The binder covered a largely hydrophobic loop of poly(3-hydroxybutyrate) depolymerase from Rhodocyclales, along with parts of the neighbouring surface. The target sequence used may represent just one domain of the enzyme.

Target: MSDIVITRKHTLGLRKARAAAERVAADLQARFDLVYTWSDSNSLVFDRPGVAGQLALARHEVALTVRLGLFYRPFRAALEDEIHAYFDREFAG

Starting antibody Fv: VH: QVQLQHSGGGLEQPGGSLRISCAASGFTFNSLAMSWVRQAPGKGLQWVSTIIGIGGVTHYADSVRGRFTVSRDTSKNMVYLQMNSLRVEDTALYYCVKDEPPHQFWGQGTLVTVSS VL: DIQMTQSPATLSVSPGETVTLSCRASQSIEDYLAWYRHKAGQAPMILVSGAGTRESGAPARFSGSGYGTEFTLTITSLQSEDFAVYYCLQYNKFPLTFGQGTKVEVK

Folding the sequences together gives this model.
């Protein structure tokens, strides 16, 4: 169902992970115009035309799923690479 | 429901320029992703371009790259296709397309005719 | 670019018949294949995406199948509105490419 599925381990704890997730989400919004909102204290939702996604936080793990509109599916590889780079920077460990 | 209203179109000479546009209405969107698809008389559908994001990431079919520019005005919910160095083979009905899973919305199309 | 080839070019059939349309890709597109119905005077309507997922608003008589390079659309119990041109579209890679179309016409 999802076009991108990424799971990463981290050692930040939830408070720092939430801050890191918001920096990732802000960068994705700036680069790809993926507007985000917090759906609860540990989940972000990206809910814009052509892209739908969710980022979920746990104490030791971050998970992201993204679904793309048909005409935007070819951007998947580039978007996935950028997300990995953001996660490498923000959730290293 | 999203509705897509075309404007522009008409007759131009080879080498000329024309701008066509598409307005989105319905849901309150700050819509950022639109595509253009065209159909020449007696021919099938052809993807022309896609724009995504503010400022915007763009892709073009090879046949129009360097001649067509897709752009948008988010404050007006508008997308534009600027067509320069027009050729006879650009004659087509041009559709704007908004692809929002699980839905895909198509405008009614606007006709561009390029002839001497 | 990925070339999409549809067959047959034209299909003459009667209402109520079951038909199968074919689409072939020049290289693997996995399941990133969509089917459209295009009736004269109207915008194209998406019927199937992901090779086999029926889209919202598409009648249940439409079903798609395939993976890789070979794909089919089956229309069971053909209705009057199904006499139209059908296009397949690959959306695995830019440029997005449509097949040349299959015209389904009344016998």
């Amino acid at each position: 169902m999802s076009d991108i599925v990424i799971t990463r381990k981290h050692t930040l704890g939830l408070r720092k992970a939430r801050a890191a997730a918001e920096r990732v989400a802000a960068d994705l919004q700036a680069r790809f115009d993926l507007v985000y909102t917090w759906s609860d204290s540990n989940s972000l939702v990206f809910d814009r035309p052509g892209v739908a996604g969710q980022l979920a936080l746990a104490r030791h793990e971050v998970a992201l799923t993204v679904r793309l509109g048909l005409f935007y599916r070819p951007f998947r590889a580039a978007l996935e690479d950028e997300i990995h780079a953001y996660f490498d920077r923000e959730f290293a460990g | 429901q999203v509705q897509l209203q075309h404007s522009g179109g008409g007759l131009e000479q080879p080498g000329g320029s024309l701008r066509i546009s598409c307005a989105a209405s319905g849901f309150t969107f700050n819509s950022l992703a639109m595509s253009w698809v065209r159909q020449a008389p007696g021919k099938g559908l052809q993807w022309v371009s896609t724009i995504i994001g503010i400022g915007g990431v763009t892709h073009y079919a090879d046949s129009v790259r360097g001649r067509f520019t897709v752009s948008r005005d988010t404050s007006k919910n508008m997308v534009y296709l600027q067509m320069n160095s027009l050729r006879v083979e650009d004659t087509a009905l041009y559709y704007c397309v908004k692809d929002e899973p699980p839905h895909q919305f198509w405008g009614q199309g606007t006709l561009v005719t390029v002839s001497s | 670019d990925i070339q999409m080839t549809q067959s047959p070019a034209t299909l003459s059939v009667s209402p109520g018949e079951t038909v199968t349309l074919s689409c072939r890709a020049s290289q693997s597109i996995e399941d990133y294949l969509a089917w459209y119905r295009h009736k004269a005077g109207q915008a194209p309507m998406i019927l199937v995406s992901g090779a086999g997922t029926r889209e919202s608003g598409a009648p249940a008589r439409f079903s798609g199948s395939g993976y890789g390079t070979e794909f089919t659309l089956t229309i069971t119990s053909l209705q009057s509105e199904d006499f139209a041109v059908y296009y397949c579209l690959q959306y695995n890679k830019f440029p997005l490419t449509f097949g040349q179309g299959t015209k389904v016409e009344v016998k």

Binder residues are marked HC (heavy chain) or LC (light chain) and numbered sequentially along each chain; unmarked residues belong to the target. At the start, the loop from Leu70 to Phe75 lay against both chains, with Phe71 between them. Binding was never measured, and all structures and outcomes here were computational predictions.

Trial 1, HC L32P, was predicted to be neutral. HC Leu32, in CDR-H1, had rested against Asp33, whereas proline found no lasting partner. A leucine touching a charged residue probably contributed little. The starting design was retained.

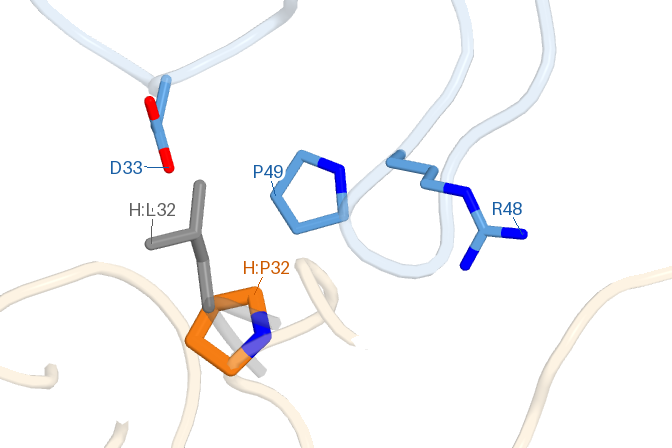
HC L32P near target Asp33, Arg48 and Pro49, with the old side chain in gray, the new one in orange and target residues in blue. The close-ups each come from a single predicted structure, whose polar contacts are dashed; the discussion ignores those that don't recur across predictions.

In trial 2, LC F94P was predicted to be beneficial. Proline kept this CDR-L3 position against Pro74 and Phe75. Around it, HC Trp47 met Phe75 as HC Ile52 and HC Val57 left it, LC Tyr91 reached Pro74, and HC Ile54 formed a backbone hydrogen bond with Arg31. The compact, rigid ring may have let the target loop settle better. This became the best design so far.

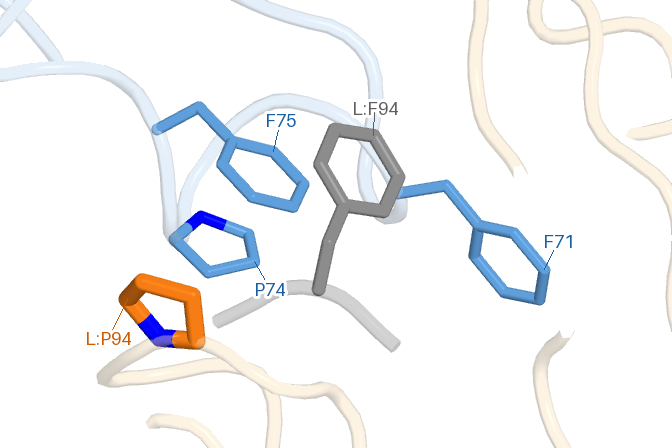
LC F94P beside target Phe71, Pro74 and Phe75.

Trial 3 combined HC S35N/G53R with LC Y32W, and the variant was expected to be a weaker binder. It could not be placed reliably on the target. Previously, HC Ser35 had touched Phe71, HC Gly53 had grazed Arg31 and Phe32, and LC Tyr32 had hydrogen-bonded to Arg73. Crowding Phe71 or losing the tyrosine hydroxyl could have hurt, but the effects were not separated. The edits were dropped.

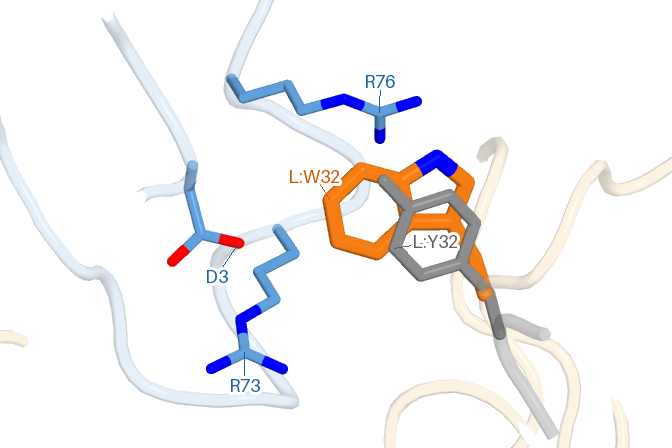
LC Y32W with target Asp3, Arg73 and Arg76.

HC H59F/Q104V with LC P94F, in trial 4, was predicted to be strongly deleterious and was discarded. HC His59 and LC Pro94 had both lain against Phe75, while HC Gln104 had only brushed Leu70 and Phe71. No dependable arrangement emerged for the variant, so crowding of Phe75 by the added phenyl rings remained only a possibility.

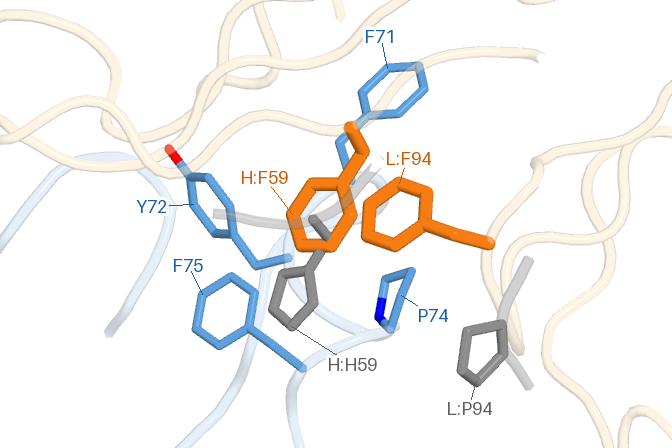
LC P94F and HC H59F around target Phe71, Tyr72, Pro74 and Phe75.

Trial 5 made HC A33G/G53N, giving what was expected to be a stronger binder. HC Ala33 had by then only skimmed Tyr72, but glycine made a backbone hydrogen bond to it. HC Asn53 stayed at the margin of Phe32. HC Thr50 gained packing against Tyr72 and Phe75, although HC Ile54 lost its bond to Arg31. Removing the methyl group may have made room for Tyr72, though neither edit was tested alone. Both were carried forward.

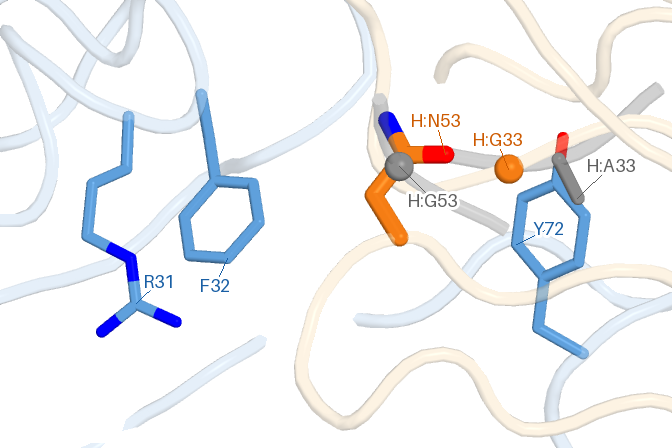
HC A33G/G53N with target Arg31, Phe32 and Tyr72.

In trial 6, HC E100S was predicted to be deleterious. HC Glu100, in CDR-H3, had leaned on Gly50, which the shorter serine hardly reached. HC Pro101 gained contact with Arg67, but HC Val97 lost Phe71. The longer side chain may have helped position CDR-H3, and glutamate was kept.

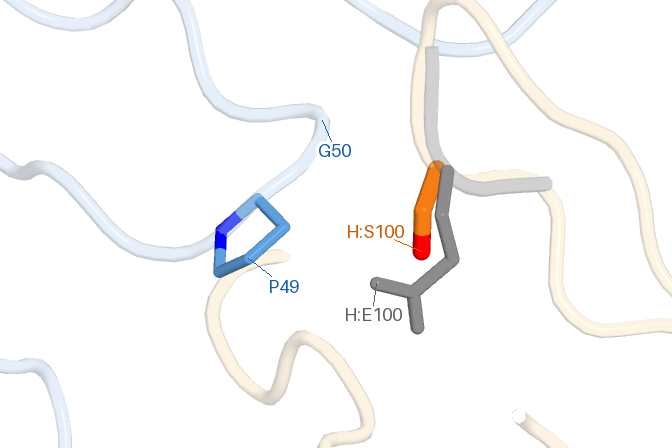
HC E100S next to target Pro49 and Gly50.

The trial 7 variant, HC N30D/D99S with LC A34Q, was expected to be a much weaker binder. HC Asn30 and LC Ala34 had made only glancing contacts, whereas HC Asp99 had hydrogen-bonded to the backbone of Leu70 and Phe71. A carboxylate suits a loop's exposed amides, and serine lacks its reach and charge. That loss was a plausible cause, as was a bulky glutamine near Leu70, but there was no trustworthy complex to inspect. None of the edits was kept.

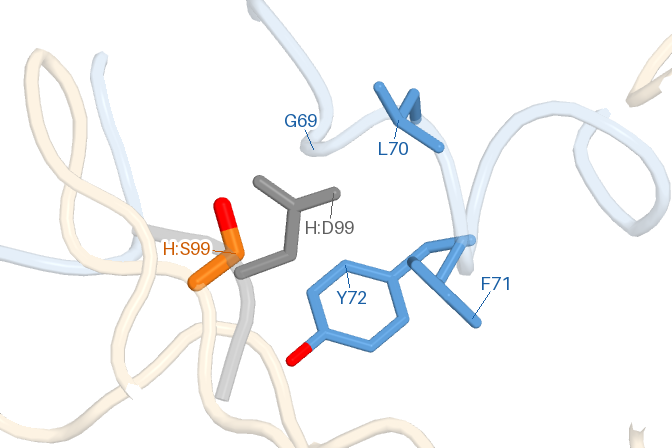
HC D99S with target Gly69, Leu70, Phe71 and Tyr72, the variant superimposed on the earlier design's pose.

Trial 8 introduced HC I52F/I54V in CDR-H2, a pair predicted to be deleterious. HC Phe52 kept the isoleucine's contact with Phe75 and added Tyr72, but HC Val54 lost the packing against Phe32 and Leu79. LC Asn92 gained hydrogen bonding to Arg76, while HC Asp99 lost its backbone bond to Tyr72. Either valine's shorter reach or phenylalanine's bulk could have been responsible. Both isoleucines stayed.

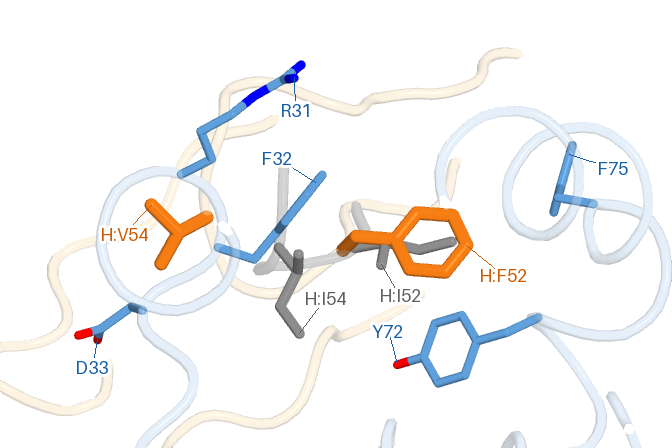
HC I52F/I54V with target Arg31, Phe32, Asp33, Tyr72 and Phe75, the old binder superimposed on the new pose.

HC I54F, in trial 9, was predicted to be neutral. The ring preserved the isoleucine's contacts with Phe32 and Leu79 and extended to Leu28, Glu82, Ile83 and Tyr86. This mostly hydrophobic patch appeared to accept a larger group, but the contacts did not explain why the extra packing brought no gain. The best design so far was unchanged.

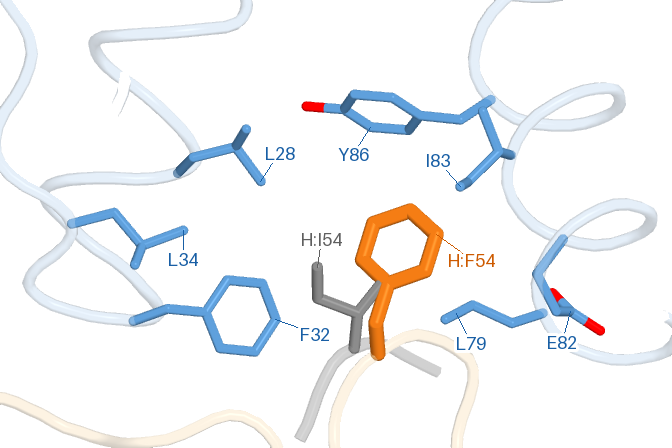
HC I54F among target Leu28, Phe32, Leu34, Leu79, Glu82, Ile83 and Tyr86.

Trial 10, LC K93D, left predicted binding about the same. Lysine and aspartate each only grazed Pro74, suggesting that charge mattered little at this edge of CDR-L3. Elsewhere, HC Pro101 picked up Arg67 and HC Gln104 lost Phe71. The edit was not adopted.

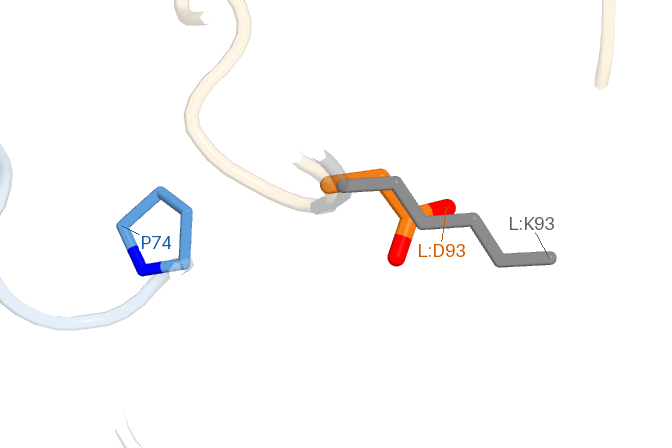
LC K93D beside target Pro74.

With LC L89I/Y91R, the design in trial 11 was expected to be a far weaker binder. LC Leu89 had supported Phe71, and LC Tyr91 had spanned Leu70, Arg73 and Pro74. The variant's position on the target was uncertain. Arginine would have replaced an aromatic surface with positive charge near Arg73, and the differently branched isoleucine might have fitted Phe71 poorly. The pair was set aside.

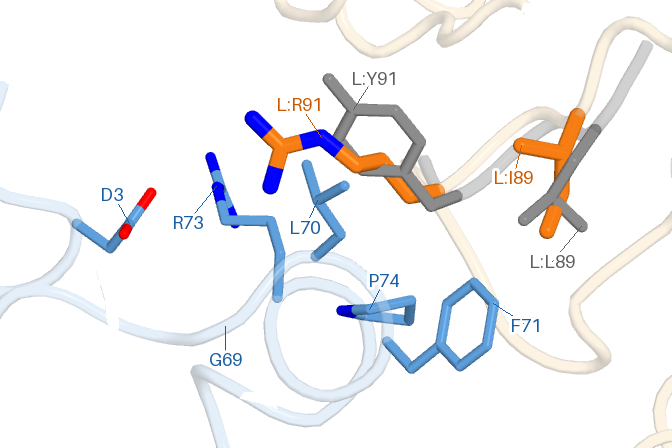
LC L89I/Y91R near target Leu70, Phe71, Arg73 and Pro74.

Trial 12 joined HC N53K/H103S to LC K93S and was predicted to be beneficial. HC Lys53 lay against Phe32, which asparagine had scarcely reached; lysine's long, positively charged side chain can suit an aromatic ring. HC position 103 remained without a stable contact, and LC position 93 still only brushed Pro74. HC Asn30 gained a backbone hydrogen bond to Asp47 and HC Glu100 bonded to Tyr72, although some packing on the central loop was lost. No edit could be credited alone, and all three entered the best design so far.

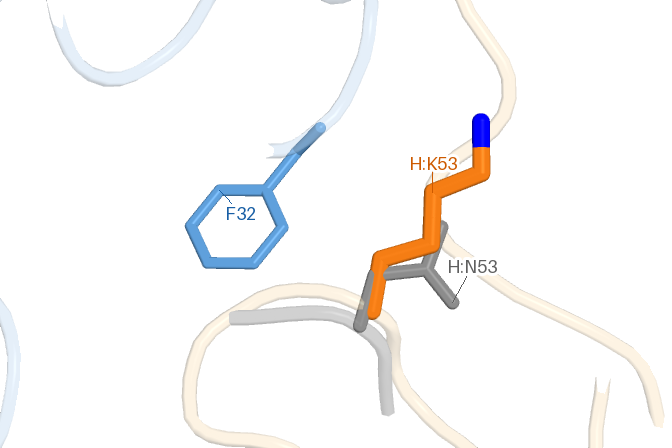
HC N53K beside target Phe32.

In trial 13, HC N30S/I54S/E100S was expected to give a weaker binder. HC Asn30 had hydrogen-bonded to Asp47 and the Val35 backbone, whereas serine merely skimmed Asp47. HC Ser54 exchanged packing on Leu28, Phe32, Leu34 and Leu79 for hydrogen bonds to Asp33 and the Arg31 backbone. HC Ser100 lost the glutamate's hold on Tyr72. The new polar contacts apparently did not repay these losses, and the edits were dropped.

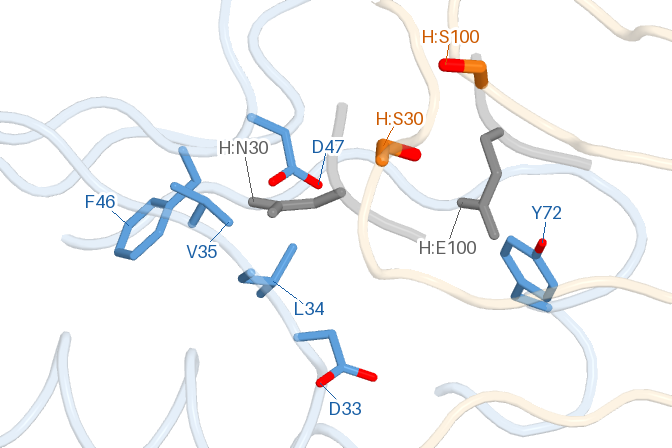
HC N30S/E100S with target Leu34, Val35, Asp47 and Tyr72.

HC N30S/S31A/I52L, in trial 14, was predicted to be strongly deleterious and was not retained. HC Ser30 lost the asparagine's contacts with Leu34, Val35 and Asp47. HC Ala31 met Asp33 where serine had grazed Leu34, and HC Leu52 kept Tyr72 while adding Phe75. HC Ile54 also lost Leu28. The shared HC N30S edit in this trial and the previous one suggested that the asparagine mattered, though it was never changed alone.

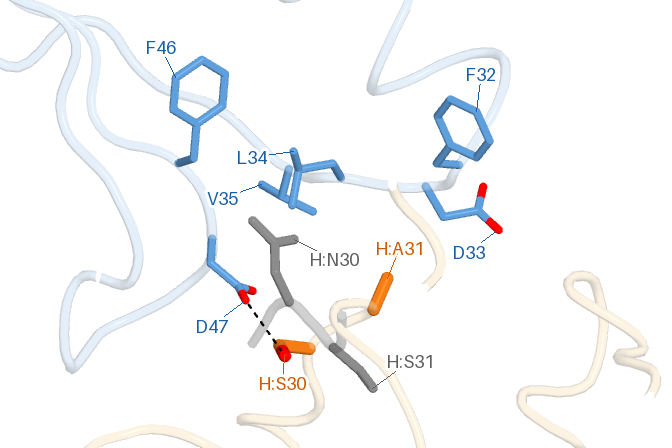
HC N30S/S31A near target Asp33, Leu34, Val35 and Asp47.

Trial 15 tested HC I54S by itself, and the edit was predicted to be deleterious. Serine gave up the patch of Leu28, Phe32, Leu34 and Leu79 and only brushed Asp33. HC Ile52 gained Phe32, but HC Asn30 lost its packing and its bond to Val35. A sizeable hydrophobic group here may therefore have also steadied the neighbouring CDR-H1. Isoleucine was kept.

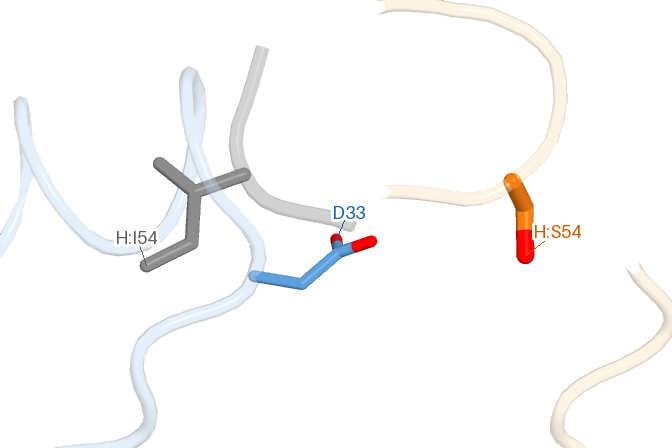
HC I54S with target Asp33, the old binder superimposed on the new pose.

The overall best design came from trial 12 and carried HC A33G/G53K/H103S and LC K93S/F94P relative to the start. It was expected to be a much stronger binder than the starting Fv, with moderate confidence in its modelled interface.

Final design: VH: QVQLQHSGGGLEQPGGSLRISCAASGFTFNSLGMSWVRQAPGKGLQWVSTIIKIGGVTHYADSVRGRFTVSRDTSKNMVYLQMNSLRVEDTALYYCVKDEPPSQFWGQGTLVTVSS VL: DIQMTQSPATLSVSPGETVTLSCRASQSIEDYLAWYRHKAGQAPMILVSGAGTRESGAPARFSGSGYGTEFTLTITSLQSEDFAVYYCLQYNSPPLTFGQGTKVEVK

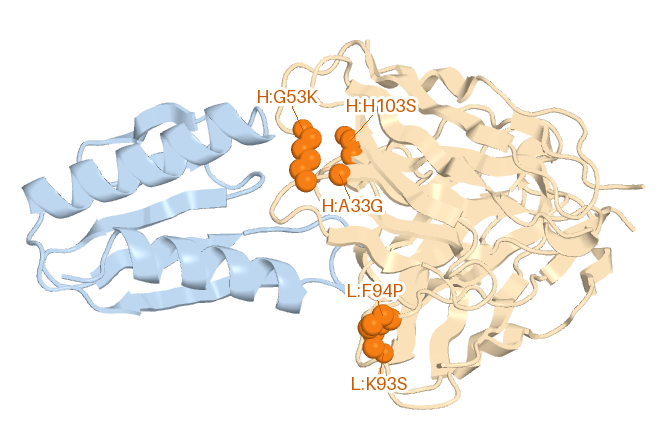
The final complex, with the target in pale blue, the binder in pale orange and side chains that differ from the start as orange spheres.

The predictions favored a close, mostly hydrophobic fit around the target's Leu70 to Phe75 loop. HC Val37, HC Trp47, HC Val97, LC Leu89 and LC Leu96 surrounded Phe71, while aromatic LC Tyr91 and compact LC Pro94 met Pro74. Hydrogen bonds came from HC Asp99 to the loop backbone, HC Gly33 and HC Glu100 to Tyr72, and LC Tyr32 to Arg73. Beside the loop, the predictions favored isoleucine or phenylalanine at HC position 54 and, on evidence from combined edits only, HC Lys53 against Phe32 and HC Asn30 bonding to Val35 and Asp47. They argued against serine at HC positions 54 and 100 and, less directly, against shortening HC Asp99, putting arginine at LC position 91 or adding bulk around Phe71 and Phe75.